The binder covers a surface of strands, loops and a helical, arginine-rich patch on a leucine-rich repeat domain-containing protein from Okeania. It is a nanobody, numbered sequentially along its chain rather than by an antibody scheme. Every structure and binding effect described here is computed, not measured.

Target sequence: MNFPKTNQQNQIPRRFRERIQVAKDKKLKELNLSNVSLSRDDEILTEIPTEVWKLEQLEVLNLRNNQLTNISESISKLTNLTRLYLGGNQLTTIPDSISKLRNLTGLDLSDNQLKNIPESISKLINLTGLYLGGNQLTNIPESITQLTNLIRLDLSDNQLTTIPDTNLRN

Starting nanobody: EVQLVESGGGLVQPGGSLRLSCTASGMTGFFPAIGWYRQAPGNQRELAATIYGEGGYEYADSVKGRFTISRDKNTVYLQMNSLKPEDTAVYYCHLEQDENDFPPTDYWGQGTQVTVSS

Here is the predicted structure of the unmutated complex.
């Protein structure tokens, strides 16, 4: 007999529930739901709270150092995001809908479990920083060369054998 | 560069009070989270209290109602009242700095010892 997984909306750490409520009440453009690397397990998110998807005004969303294993397609509702920080999670994939976040200038996916990134990442033409260090990537799509605004591209600590020829300056 | 300067630790009897301060310099970017974590011997470092740049306060359940965090510009204070022996720990100032399009970085002070006699 298989038990259904617990609905984690009611298990959101109180501190994050309070922060989400303040962001909702005050129409804040920035929401910090991050942890530090030594946080206790009961203070860590395993899913992004569904109330976050209602905060369409957000420009910065910080979810660093949680235990996220995937990102909901609902991320596409946050079209005003300019910075998305997902470093230090357990992500194995990134949804294609990330490409709808056309205003992104900074995308942090460092220290996850990614084996590839979607080709659609090349549609994020406003990116100036893309951080993919500390993953399990074996390749990077050639289309990444279309991101001509990149100033920072971090590919450290992966399993790459080749890297696309880009015009990045160190 | 970010620098965190802490002060205010010490030895106090149960029920006593201490006030910690931490001054951060070199802060940039959005969403500074600045506050205090603590670590007793043999334990993991855990949140005590934090302030977020967009507003909001965070307290561990174990200190709620007894500790008050406040901020004046780049200095954060932790007023610790009704101290108990289980509050004995090294208290670390913590800053999460978000610098435009860079991943946020965690900075730590050297720590200040708080000892509540048993």
């Amino acid at each position: 007999m298989n038990f259904p997984k617990t609905n984690q909306q009611n298990q959101i750490p109180r501190r994050f529930r309070e922060r989400i409520q303040v962001a909702k009440d005050k129409k804040l453009k920035e929401l910090n739901l991050s942890n530090v690397s030594l946080s206790r397990d009961d203070e860590i998110l395993t899913e992004i709270p569904t109330e976050v998807w209602k905060l369409e005004q957000l420009e910065v969303l910080n979810l660093r150092n949680n235990q996220l294993t995937n990102i909901s397609e609902s991320i596409s509702k946050l079209t005003n995001l300019t910075r998305l920080y997902l470093g230090g999670n357990q992500l194995t994939t990134i949804p294609d809908s990330i490409s709808k976040l056309r205003n992104l200038t900074g995308l942090d996916l460092s220290d996850n479990q990614l084996k590839n990134i979607p080709e659609s990442i090349s549609k994020l033409i406003n990116l100036t920083g893309l951080y993919l260090g500390g993953n399990q990537l074996t390749n990077i799509p050639e289309s990444i060369t279309q991101l001509t605004n990149l100033i920072r591209l971090d590919l450290s600590d992966n399993q790459l054998t080749t890297i696309p020829d880009t015009n990045l300056r160190n | 560069e970010v620098q965190l300067v802490e002060s205010g630790g010490g030895l106090v009897q149960p029920g006593g009070s201490l006030r910690l301060s931490c001054t951060a310099s070199g802060m940039t970017g959005f969403f500074p989270a600045i506050g205090w974590y603590r670590q007793a011997p043999g334990n993991q470092r855990e949140l005590a209290a934090t302030i977020y740049g967009e507003g909001g306060y965070e307290y561990a359940d174990s200190v709620k109602g007894r500790f008050t965090i406040s901020r004046d510009k780049n200095t954060v204070y932790l007023q610790m009242n009704s101290l108990k022996p289980e509050d004995t720990a090294v208290y670390y100032c913590h800053l999460e700095q978000d610098e435009n399009d860079f991943p946020p970085t965690d900075y730590w002070g050297q720590g200040t010892q708080v000892t509540v006699s048993s």

Each variant carries one edit to the nanobody and is compared with the working design, the best so far.

Binder D106, in CDR3, forms a salt bridge with target R64. What does D106Q do?

Result: The variant comes out far behind in the prediction, with no reliable pose. Glutamine is polar but neutral, so the lost charge pairing is the likely cause.

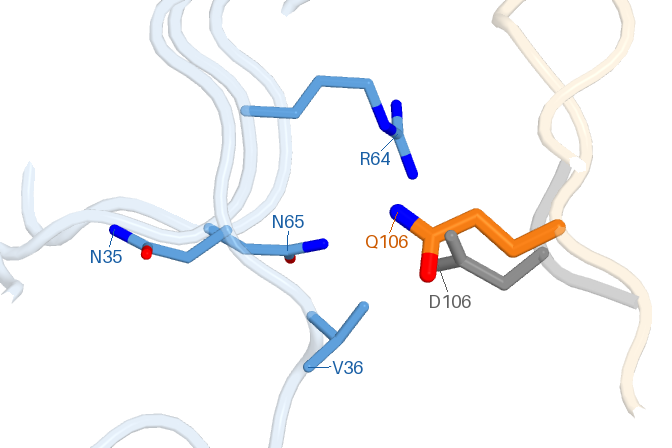
D106Q is shown near target V36, R64 and N65, with the old side chain gray, the new one orange and target residues blue. In every panel, a dashed line is a polar contact in that particular model; only those that persist from model to model count as bonds in the text.

Binder D101, in CDR3, hydrogen-bonds to target T105 and T128, rests against T105 and G106, and makes a backbone hydrogen bond to Y131. How does D101W fare?

Result: It is predicted to impair binding severely, and the model cannot place the nanobody with confidence. Tryptophan probably crowds this polar spot and cannot accept hydrogen bonds as aspartate does.

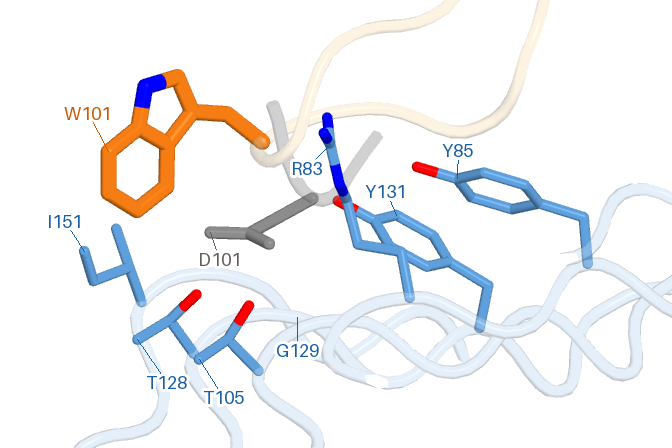
D101W is overlaid on the earlier pose, near target T105, T128 and Y131.

Binder E54, in CDR2, lies against target L28, close to the like charge of target E30. What follows from E54T?

Result: The variant underperforms badly in silico and has no dependable pose. The starting contacts do not explain so large a loss, since removing the charge should ease a repulsion.

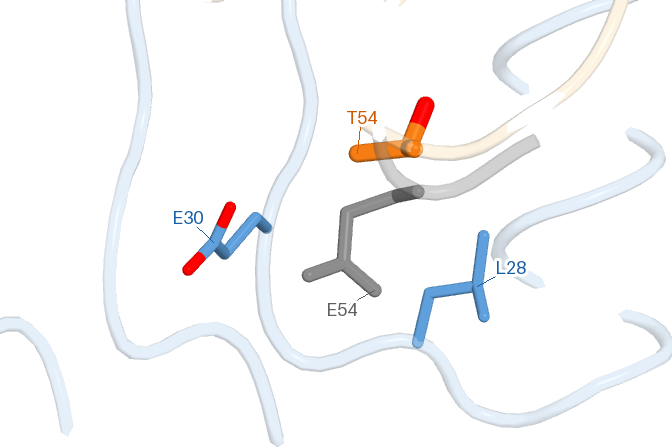
E54T is shown beside target L28 and E30.

Binder E58, in CDR2, leans on target R15 and forms salt bridges with R15 and R19. What is the effect of E58R?

Result: By the model, this variant is far less likely to bind, and its placement is uncertain. A long, positive side chain is probably repelled by the target's arginines.

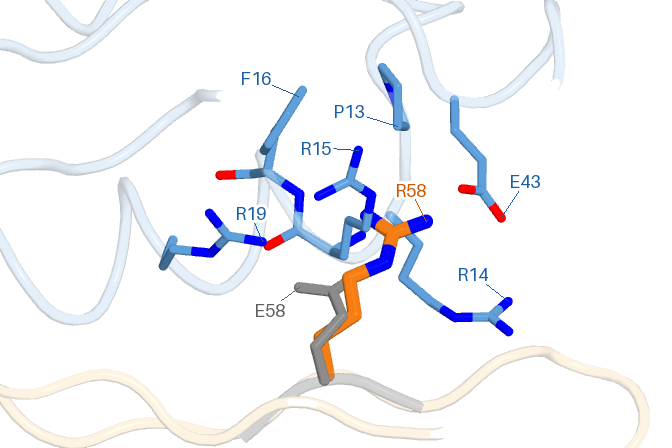
E58R is overlaid on the earlier pose, near target R14, R15 and R19.

Binder D106 in CDR3 still pairs with target R64. How does D106S compare?

Result: The modelled interface deteriorates sharply, leaving no trustworthy pose. Neither small serine nor longer glutamine substitutes for aspartate, which points to the negative charge as the feature that matters.

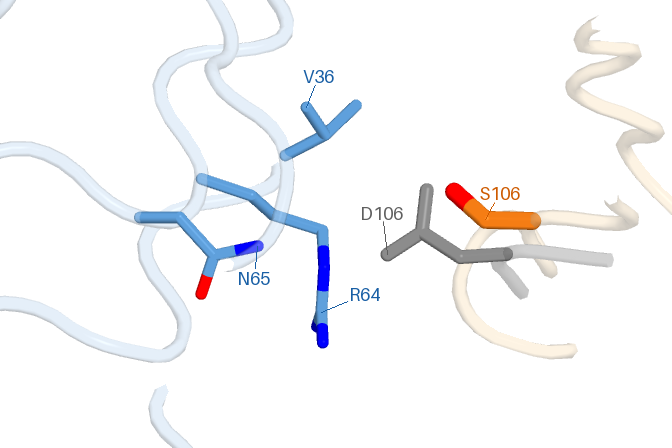
D106S is shown near target V36, R64 and N65.

Binder P104, in CDR3, sits against target R64 and Y85 and hydrogen-bonds to R64 through its backbone. What happens with P104L?

Result: It comes out ahead in the prediction and becomes the working design. Leucine keeps those contacts and also reaches target N62, probably filling the space more fully. The loop rearranges too: binder F102 moves from target R152 to Y85 and G106, while binder N100 and D101 lose their hydrogen bonds to target R83 and T128, respectively.

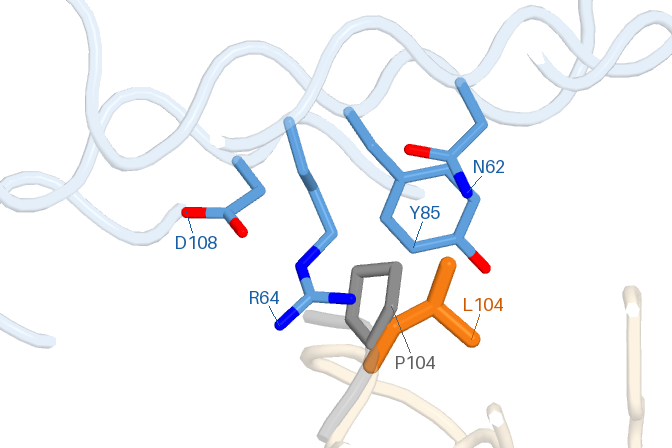
P104L is shown among target N62, R64, Y85 and D108.

Binder F30, in CDR1, now only grazes target E30, V60, R83 and Y85. What does F30K change?

Result: This variant underperforms in silico and is set aside. Lysine places a positive charge near target R83, and repulsion is the likely cost.

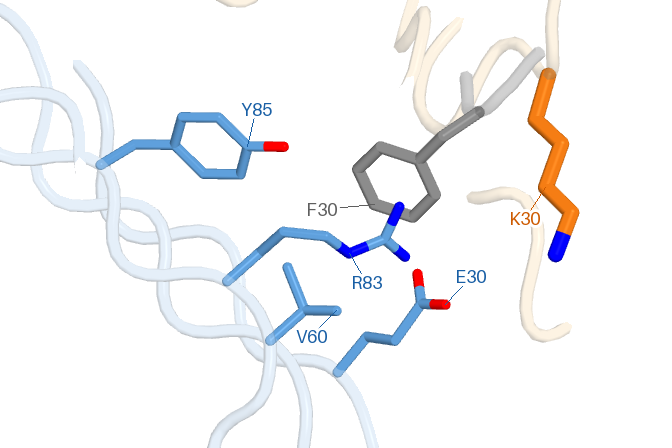
F30K is shown near target E30, V60, R83 and Y85.

Binder P32, also in CDR1, makes only faint contact with target N32 and N62. How does P32S fare?

Result: The modelled interface improves, and the edit is carried forward. Serine hydrogen-bonds to target N32 and N62. Its small hydroxyl group appears to suit these amides, to which proline can donate no hydrogen bond.

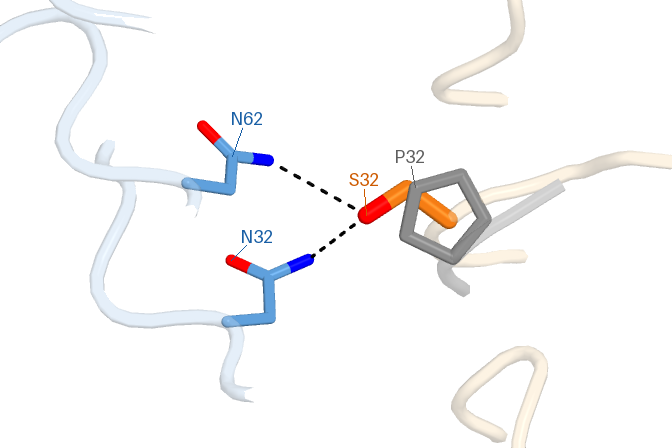
P32S is shown beside target N32 and N62.

Binder F30 in CDR1 brushes target E30, R83 and Y85. What comes of F30L?

Result: The prediction is essentially unchanged, so the working design keeps phenylalanine. Leucine makes no lasting target contact, while binder D101 regains its hydrogen bond to target T128. The aromatic ring seems dispensable, suggesting that lysine's problem was its charge.

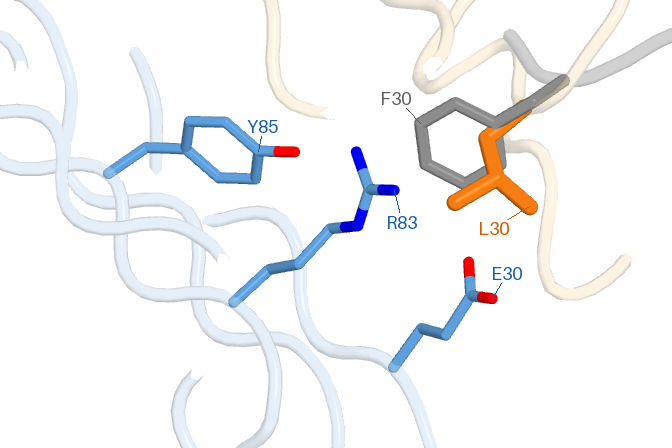
F30L is shown near target E30, R83 and Y85.

In the working design, binder E58 in CDR2 rests on target R15 without its earlier salt bridges. What does E58T do?

Result: It is predicted to improve binding and joins the working design. Threonine touches target R15 only lightly, so new contacts do not explain the gain. Taken with E58R, this suggests that the position needs no acid but poorly tolerates a large, positive side chain.

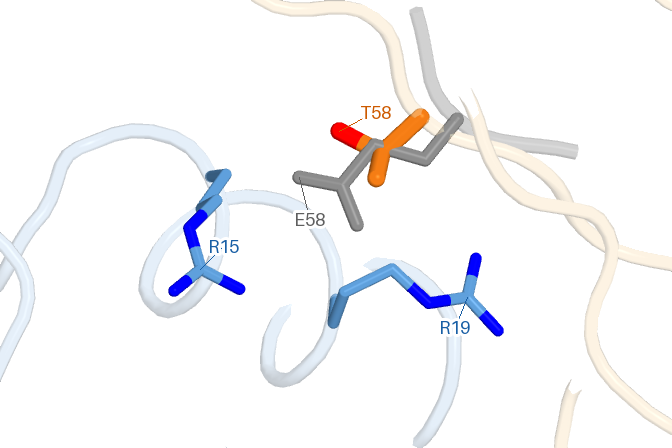
E58T is shown near target R15 and R19.

Binder S32, in CDR1, hydrogen-bonds to target N32. How does S32V compare?

Result: The variant falls behind in the prediction, and serine stays. Valine only skims target N32 and N62. Like proline, it lacks a hydroxyl group, which supports the hydrogen bond as the source of serine's advantage.

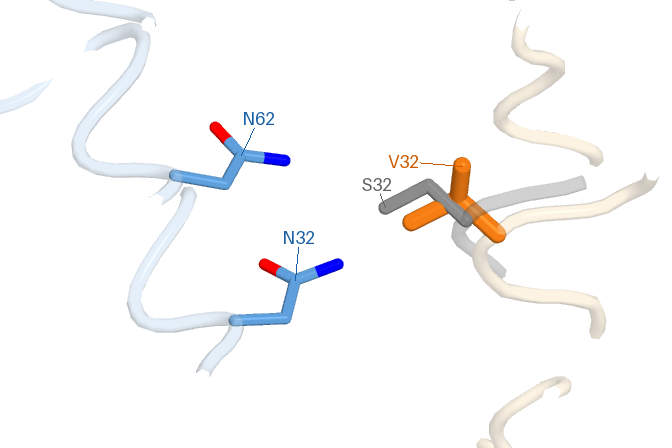
S32V is shown beside target N32 and N62.

Binder N100, in CDR3, has no persistent contact with the target at this stage. What follows from N100L?

Result: The two designs perform about equally in silico, and the edit is not kept. Leucine finds no partner either, and binder D98 loses its hydrogen bond to target Y85. The side chain at binder position 100 probably contributes little.

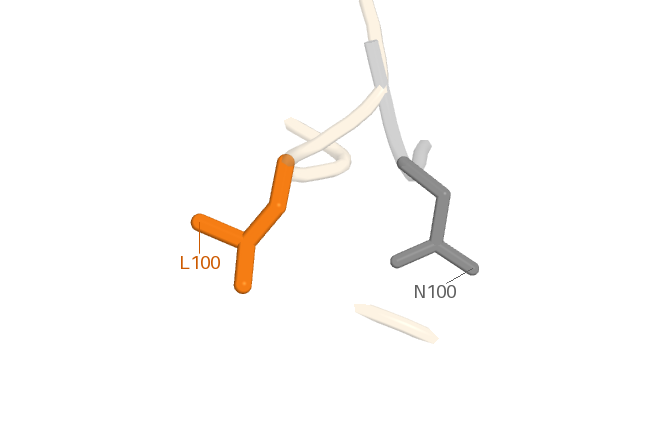
N100L is shown with no target residue close enough to be drawn.

Binder F102, in CDR3, once again lies against target R152. What is the effect of F102R?

Result: The variant is more likely to bind, by the model, and becomes the working design. Arginine stays against target R152 despite their like charges. Binder N100 gains a backbone hydrogen bond to target Y85, while binder D98 loses its bond to that tyrosine. Arginines can stack their flat ends, and the loop may settle better, but the contacts do not clearly explain the gain.

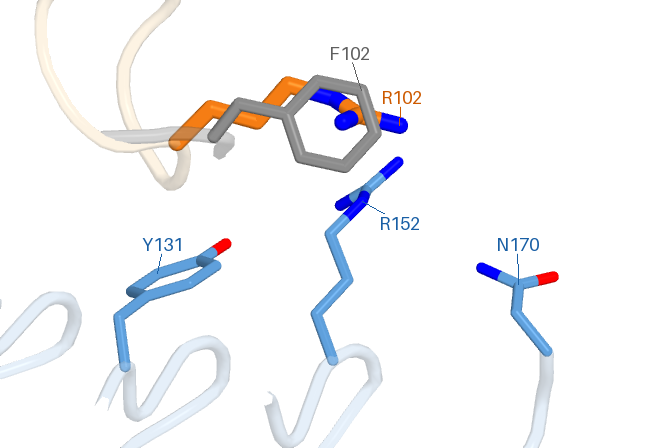
F102R is shown near target Y131, R152 and N170.

Binder P103, in CDR3, nestles against target D108 and Y131. What happens with P103W?

Result: The modelled interface deteriorates, so proline stays. Tryptophan keeps contact with target Y131 but not D108. Binder E96 also loses its hydrogen bond to target S34, and binder N100 its backbone bond to target Y85. The bulky ring probably displaces a loop that proline helps to shape.

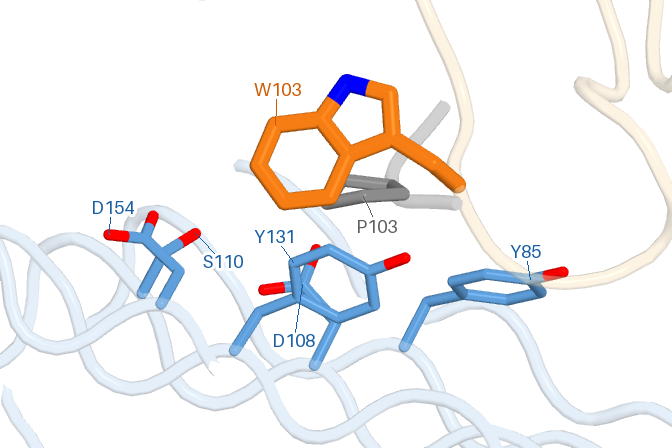
P103W is shown near target Y85, D108 and Y131.

Binder L104, in CDR3, presses against target R64 and Y85, with a backbone hydrogen bond to R64. How does L104E fare?

Result: It is predicted to impair binding greatly, and no convincing pose emerges. Although an arginine is nearby, this site seems to call for nonpolar packing, which proline and leucine supply and a charged carboxylate does not.

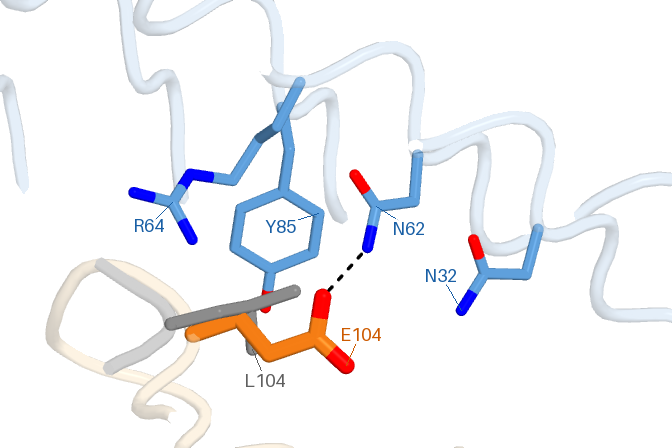
L104E is shown among target N32, N62, R64 and Y85.

Binder E96, in CDR3, hydrogen-bonds to target N32, S34 and N62 and forms a salt bridge with R64. What does E96N do?

Result: The variant underperforms by a wide margin in silico and is dropped. Asparagine scarcely reaches target N32 and N62. Among other shifts, binder D106 loses its salt bridge to target R64, and binder L47 leaves target R15. The shorter, neutral side chain probably cannot sustain a network that positions the wider interface.

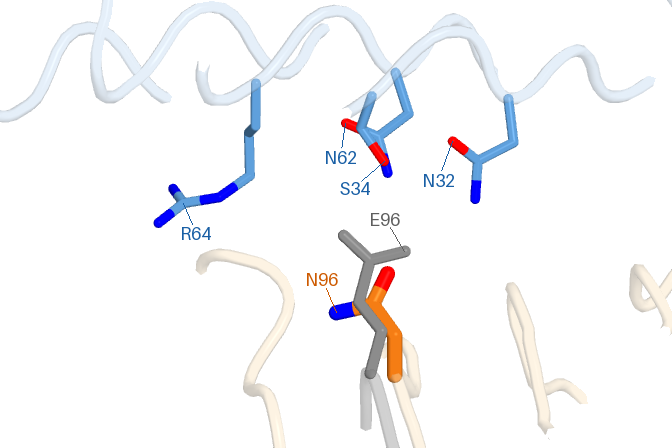
E96N is shown near target N32, S34, N62 and R64.

The best design overall combines P32S, E58T, F102R and P104L. It comes out far ahead of the start in the prediction, with a confidently modelled interface.

Final nanobody: EVQLVESGGGLVQPGGSLRLSCTASGMTGFFSAIGWYRQAPGNQRELAATIYGEGGYTYADSVKGRFTISRDKNTVYLQMNSLKPEDTAVYYCHLEQDENDRPLTDYWGQGTQVTVSS

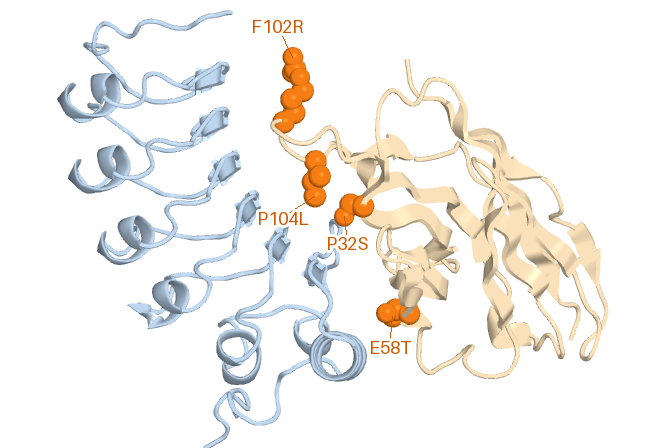
The final complex is shown with the target pale blue, the binder pale orange and the side chains that differ from the start as orange spheres.

Against this target, the predictions favor acidic side chains at binder E96 and D106, both paired with target R64, with E96 long enough to reach target N32, S34 and N62. They also favor keeping binder D101 and E54, which in the final model form salt bridges with target R152 and R19, respectively. Binder D98 pairs with target R83, and framework residues add salt bridges and packing on target V36, though no variant tests these contacts.

Elsewhere on the binder, the model prefers a small hydrogen-bonding serine at 32, neutral threonine at 58, arginine at 102, compact proline at 103 and nonpolar leucine at 104. Binder positions 30 and 100 tolerate leucine without benefit. The predictions argue against neutralizing the acids at 54, 96 or 106, placing tryptophan at 101 or 103, adding an acid at 104, or introducing positive charge at 30 or 58.